Substitutions in a minibinder against 4-hydroxy-tetrahydrodipicolinate synthase

The target is 4-hydroxy-tetrahydrodipicolinate synthase from Alphaproteobacteria, an enzyme of lysine biosynthesis. The sequence used may cover just one domain.

Target sequence: MARLFELKNIVGVKDATAKLDRVSAQRAAMGPEFIQLSGEDGTALAFMAHGGHGCISVTSNVAPRLCSQFQEACLAGDYAAALAIQDQLFPLHQALFIEPNPQGPKFALSELGKIRNEVRLPLVPVSAPTETTIRAAMVHAGLVN

Starting binder, 69 residues: SSFFMKDDKLYLLSSDGSLSAIVVPKDDRSYVLFLDGEEIELNGNFILVIDEDDKLYIIDANGNRIYIS

The site on the target comprises a loop from E6 to V11, a strand from G12 to D15, the following loop with A16 and T17, and a helix bearing R22, Q26 and M30, with F34 just beyond. In the starting design, binder L48 and I50 hydrogen-bond to the target's backbone at G12, K14 and A16. Binder F3, M5 and L10 gather on target M30, and binder D54 forms a salt bridge with target R22.

All structures and effects described here come from computation, and none has been measured. Each step makes substitutions in the incumbent, the best binder so far, and is judged against it.

Step 1. D8G+D28G+S30D is predicted to be advantageous. None of these binder positions has a steady target contact beforehand. Afterwards, loop residue G8 brushes target E6 and L7, strand residue D30 grazes target N9, and G28 stays clear. Binder M5 also gains packing on target L7. Flexible glycines may help the loops settle, but no single substitution can be credited. The variant becomes the incumbent.

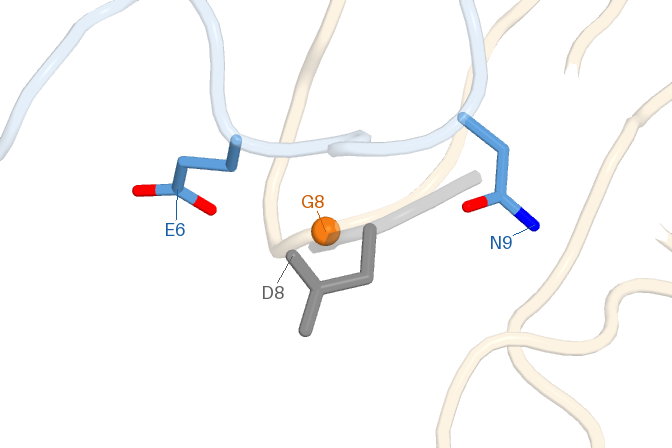
D8G near target E6 and N9, with the old side chain gray, the new one orange and target residues blue. Throughout, dashed lines are the polar contacts of just the one model drawn; the discussion ignores those that don't recur across predictions.

Step 2. F3Y+R29F+D51F is predicted to be strongly damaging, leaving no reliable binding mode. In the incumbent, binder F3 sits against target V13, Q26, M30 and F34, a largely nonpolar patch that may not accommodate a hydroxyl. Binder R29 hydrogen-bonds to target N9, which a phenylalanine side chain cannot do, while D51 only skims target A16 and T17. The blame cannot be apportioned.

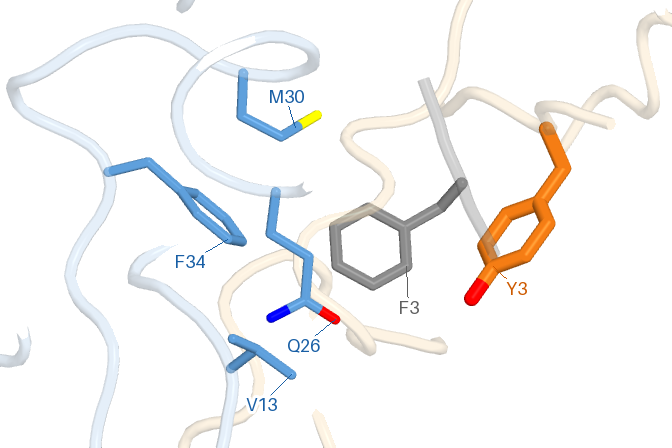
F3Y laid onto the incumbent's pose, with target V13, Q26, M30 and F34.

Step 3. For L10I+L48K the prediction is severely damaging, with no dependable placement on the target. Binder L10 normally rests on target L7 and M30. Binder L48 packs against target I10 and V13 while its backbone pairs with target G12 and K14. Burying a lysine charge there seems the likelier problem, although isoleucine's different branching could contribute.

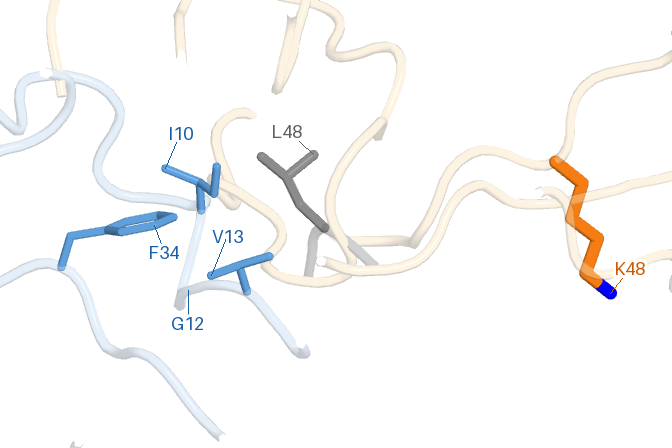
L48K laid onto the incumbent's pose, with target I10, G12, V13 and F34.

Step 4. I50S is predicted to be highly damaging, and the complex can no longer be modelled with confidence. Binder I50, on the pairing strand, bonds to the backbone of target K14 and A16 and packs on target T17. Serine could make the same backbone bonds, so the loss probably reflects isoleucine's nonpolar bulk and its preference for strands.

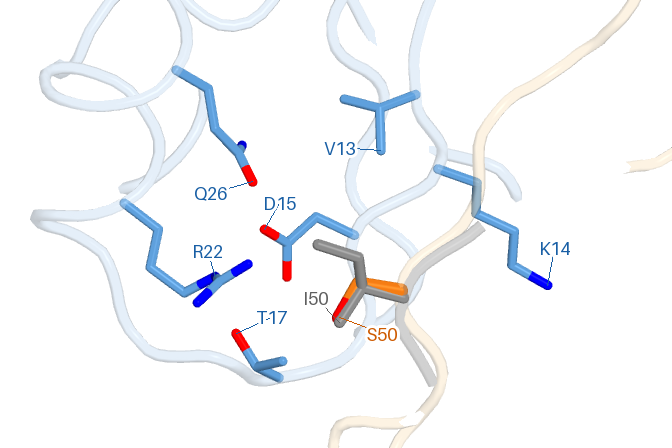
I50S laid onto the incumbent's pose, with target V13 to D15, T17, R22 and Q26.

Step 5. I50K+D54N is predicted to be very damaging, and the binder adopts a different pose. Binder K50 bonds to the backbone of target N9 and packs on target V11, far from the former partners, target K14 and A16. Binder N54 has no steady contact, whereas D54 paired with target R22. Both the lost isoleucine and the lost charge may have held the strand in register.

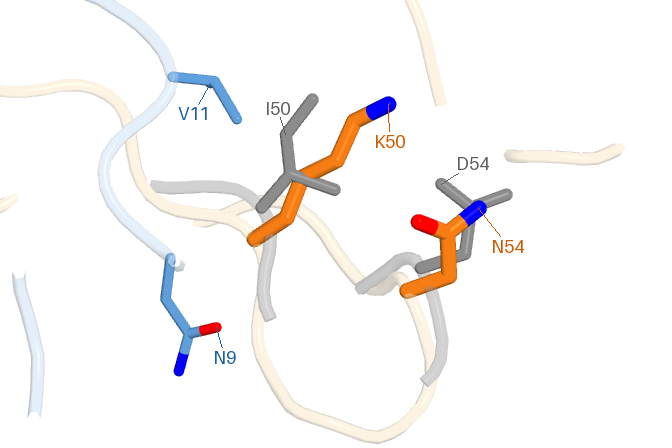
I50K+D54N with target N9 and V11, the old binder laid onto the new pose.

Step 6. L13Y is predicted to be tolerated, with no real change. This position on the binder's second strand has no steady target contact as either leucine or tyrosine, which probably explains the indifference. The incumbent keeps leucine.

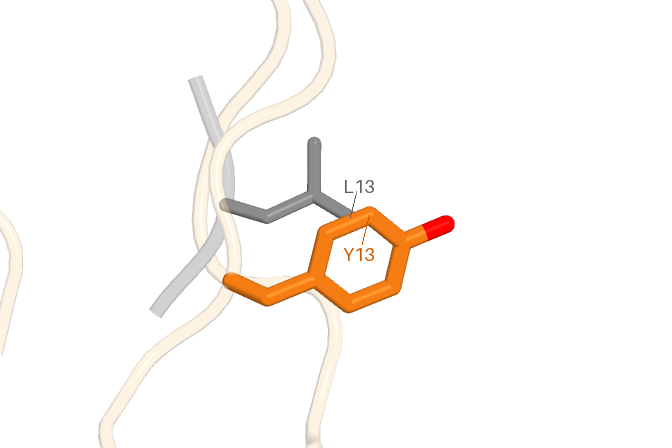
L13Y, with no target residue close enough to be drawn.

Step 7. F4Y+I47F is also predicted to be tolerated. Binder residue 4 only brushes target A29 and M30 either way. On the pairing strand, I47 touches target V13, while the larger F47 spreads over target V11 through K14 and reaches target L37. Binder Y31 gains a hydrogen bond to the backbone of target K8. The broader contact brings no net benefit, and neither substitution is kept.

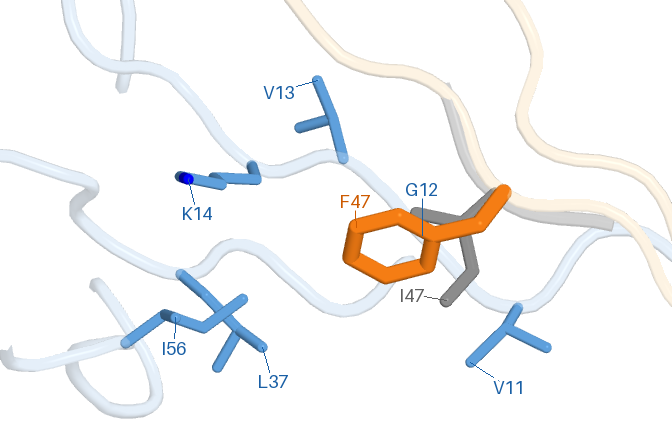
I47F with target V11 to K14, L37 and I56.

Step 8. V49D is predicted to be advantageous. Binder V49 simply packs on target K14; aspartate keeps that contact and adds a salt bridge. Nearby, binder I50 trades packing on target T17 for target D15, and binder D54 picks up target T17. Aspartate is usually a poor strand former, so the complementary charge appears to outweigh that cost. This is the new incumbent.

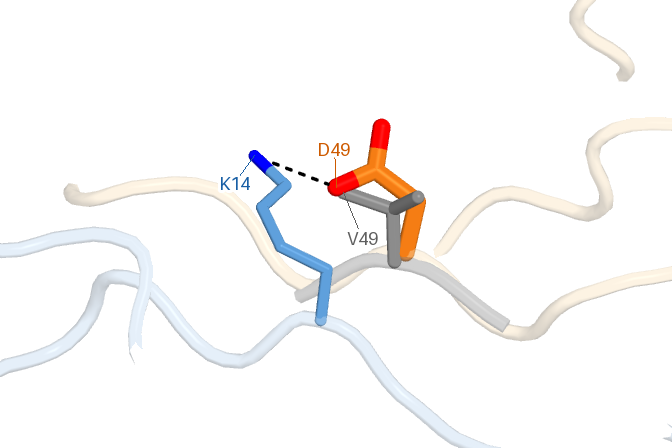
V49D beside target K14.

Step 9. D30P is predicted to be strongly damaging, and no credible pose emerges. Binder D30 only grazes target N9, too little contact to explain the result. Proline lacks a backbone amide hydrogen and may distort this strand, displacing binder R29 and Y31, which face the target loop.

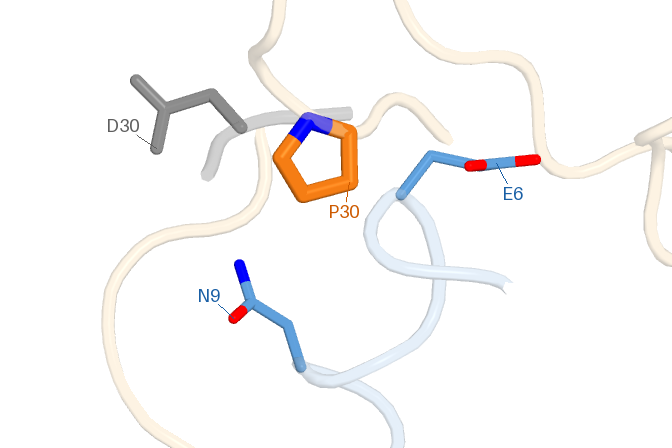
D30P laid onto the incumbent's pose, with target E6 and N9.

Step 10. For N45L the predicted effect is severely damaging. Binder N45, in the loop leading into the pairing strand, packs on target V11. Leucine lies against target N9 instead, and binder D54 loses its packing on target T17. These modest shifts do not account for so large an effect; asparagine may support a loop shape that leucine disfavors.

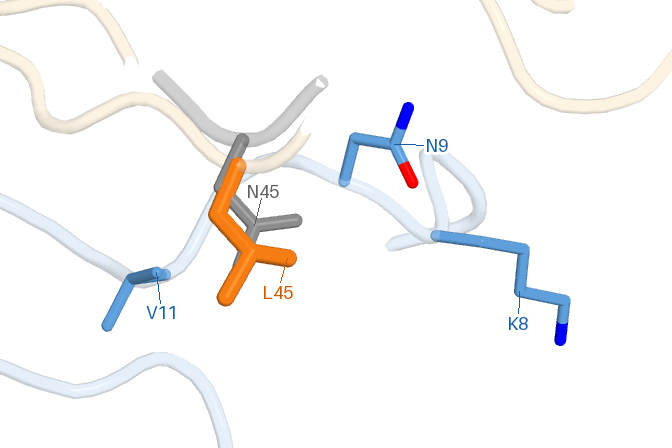
N45L with target K8, N9 and V11.

Step 11. F46Y+L48K is predicted to be highly damaging, with no trustworthy pose. Binder F46 packs on target N9 and I10 and bonds to the backbone of target N9 and V11, while binder L48 covers target I10 and V13. Both substitutions bring polar groups toward target I10. L48K recurs from step 3, but again is not tested alone.

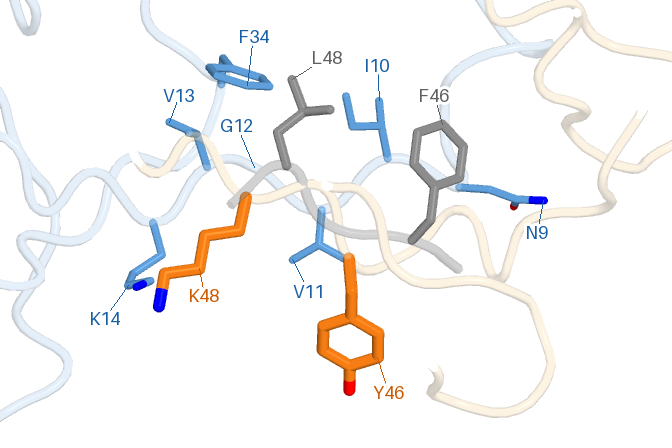
F46Y+L48K laid onto the incumbent's pose, with target N9 to K14 and F34.

Step 12. F4Y+N45L+I47F is predicted to be very damaging, and the pose shifts. Binder L45 moves from target V11 to D15, F47 moves from target V11 to L4, I10 and V13, and Y4 loses the light contact with target A29 and M30. Since F4Y+I47F is tolerated in step 7 and N45L is damaging alone, leucine is the probable cause.

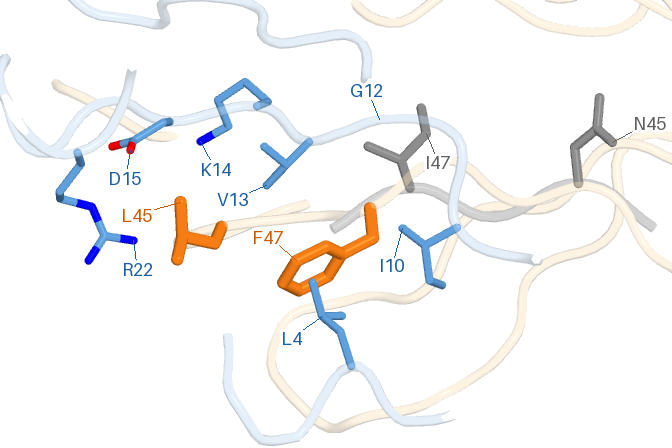
N45L+I47F with target L4, I10, G12 to D15 and R22.

Step 13. G8N+G28D is predicted to be tolerated, leaving the design about level. Binder N8 brushes target E6 and L7, much as glycine brushes target L7. Binder D28 gives up a faint contact with target F5, and binder D54 loses its packing on target T17. Neither peripheral loop seems to require glycine, though the incumbent retains both.

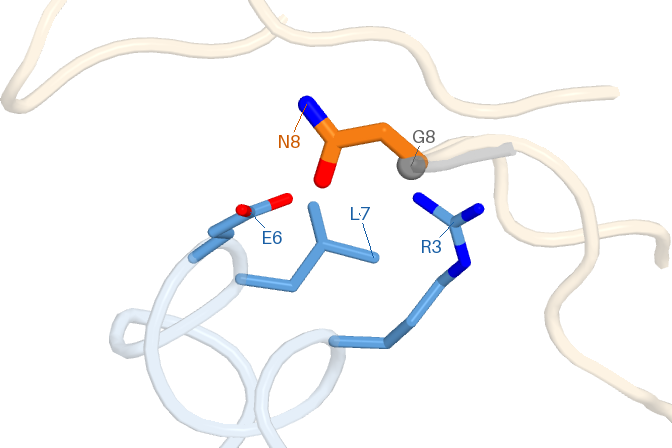
G8N near target R3, E6 and L7.

Step 14. G8P+G44Y is predicted to be strongly damaging, with no reliable binding mode. Binder G8 has only a passing contact with target L7, but the backbone of binder G44 hydrogen-bonds to target N9. Tyrosine may crowd that close approach, or proline may strain the other loop in a way asparagine does not. The two effects cannot be separated.

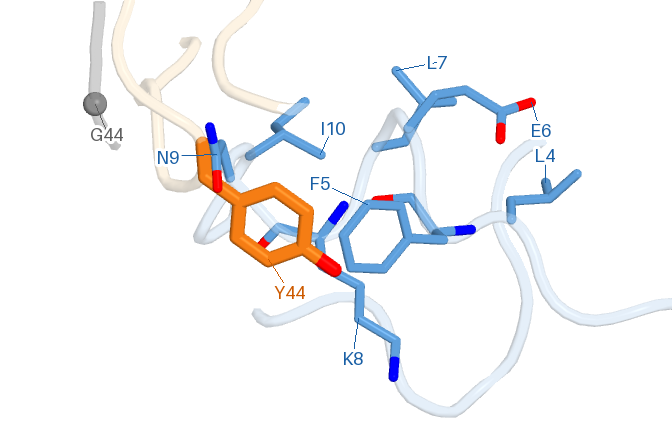
G44Y laid onto the incumbent's pose, with target L4 to I10.

Step 15. I47F+E52A is predicted to be advantageous. Binder F47 keeps isoleucine's contact with target V11 and extends to target G12, where the absence of a side chain may leave room for a flat ring. Binder loop residue 52 skims target A16 and T17 both before and after. Because I47F brings no gain in step 7, the benefit may depend on E52A or on the D49 now beside it. Both substitutions enter the incumbent.

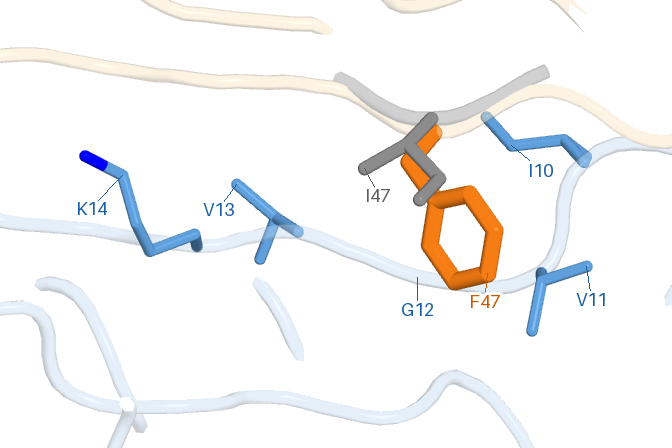
I47F with target I10 to K14.

Step 16. F46Y is predicted to be severely damaging, and the binder cannot be confidently placed. This isolates a change from step 11, showing that one added hydroxyl is enough. The ring of binder F46 fits against target N9 and I10, apparently without room or a partner for a polar tip. Displacing it would also threaten its backbone bonds to target N9 and V11.

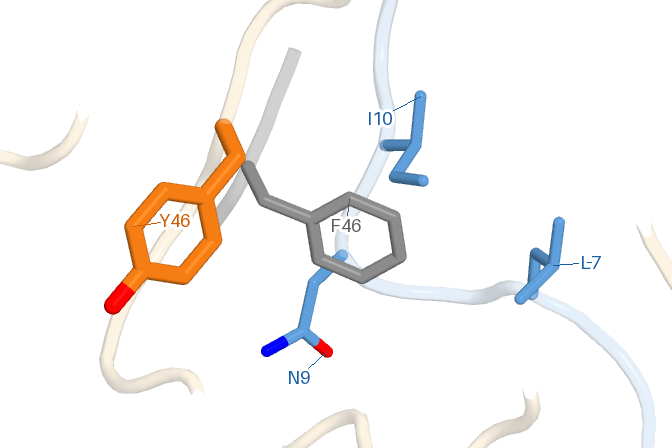
F46Y with target L7, N9 and I10.

Step 17. R29K+E39R+F47I is predicted to be highly damaging. Binder K29 merely grazes target N9, losing the backbone-mediated hydrogen bond made by R29. Binder I47 lies on target G12, V13 and K14 instead of V11 and G12, and residue 39 has no steady contact either way. Binder Y31 leaves target L7 and N9, while binder P25 and D30 reach target L7 and D30 bonds to the backbone of target K8. This rearrangement may be the cost, but no one substitution can be blamed.

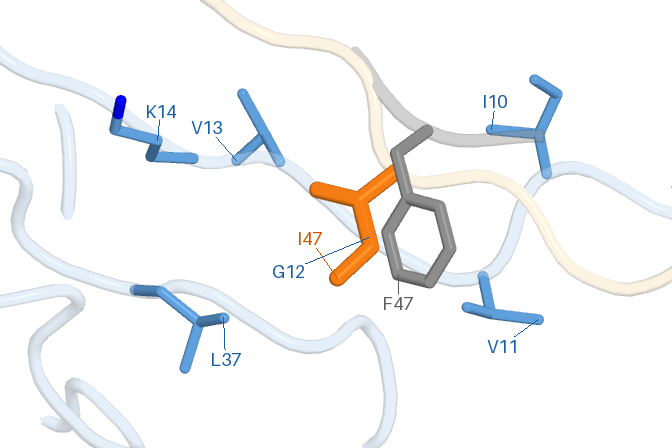
F47I with target I10 to K14 and L37.

Step 18. R29K+F46Y+L48A is predicted to be very damaging, with no dependable pose. F46Y alone suffices for such a result in step 16. Alanine would also remove most of binder L48's packing on target I10 and V13, and lysine may disturb binder R29's bond to target N9, but their separate effects are unknown.

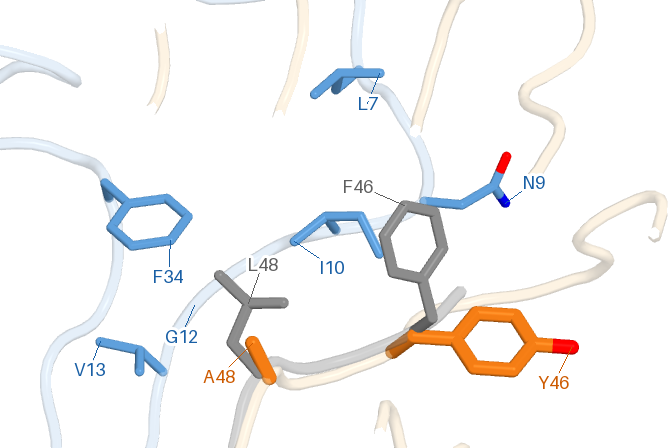
F46Y+L48A with target L7, N9, I10, G12, V13 and F34.

The best design overall is the incumbent from step 15, carrying D8G+D28G+S30D+I47F+V49D+E52A. It is predicted to be far better than the start, and its interface is modelled with confidence.

Final binder: SSFFMKDGKLYLLSSDGSLSAIVVPKDGRDYVLFLDGEEIELNGNFFLDIDADDKLYIIDANGNRIYIS

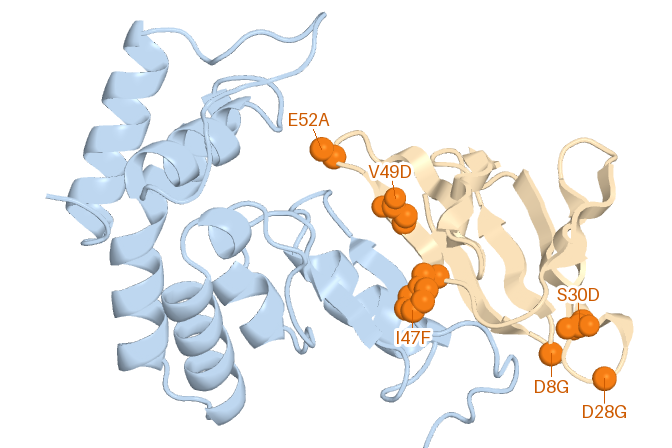
The final complex, with the target pale blue, the binder pale orange and side chains that differ from the start as orange spheres.

The predictions favor a binder that extends the target's sheet, with binder F46, L48 and I50 bonding to the target backbone from N9 to A16. These positions suit nonpolar side chains: phenylalanine at 46 against target I10, isoleucine at 50 against target V13 and, on less direct evidence, leucine at 48. Between them, aspartate at 49 complements target K14, and phenylalanine at 47 suits target V11 and G12, though its benefit is never isolated.

Around this strand, the models favor keeping nonpolar binder F3, M5 and L10 on target M30, acidic binder D54 opposite target R22, binder N45 on target V11, and binder R29, Y31 and G44 around target N9. Binder positions 4, 8, 13 and 28 accept some variation. The clearest substitutions to avoid are tyrosine at 46, serine at 50, leucine at 45 and proline at 30, each predicted to be strongly damaging alone. Lysine at 48 or 50 is also suspect, although it appears only alongside other changes.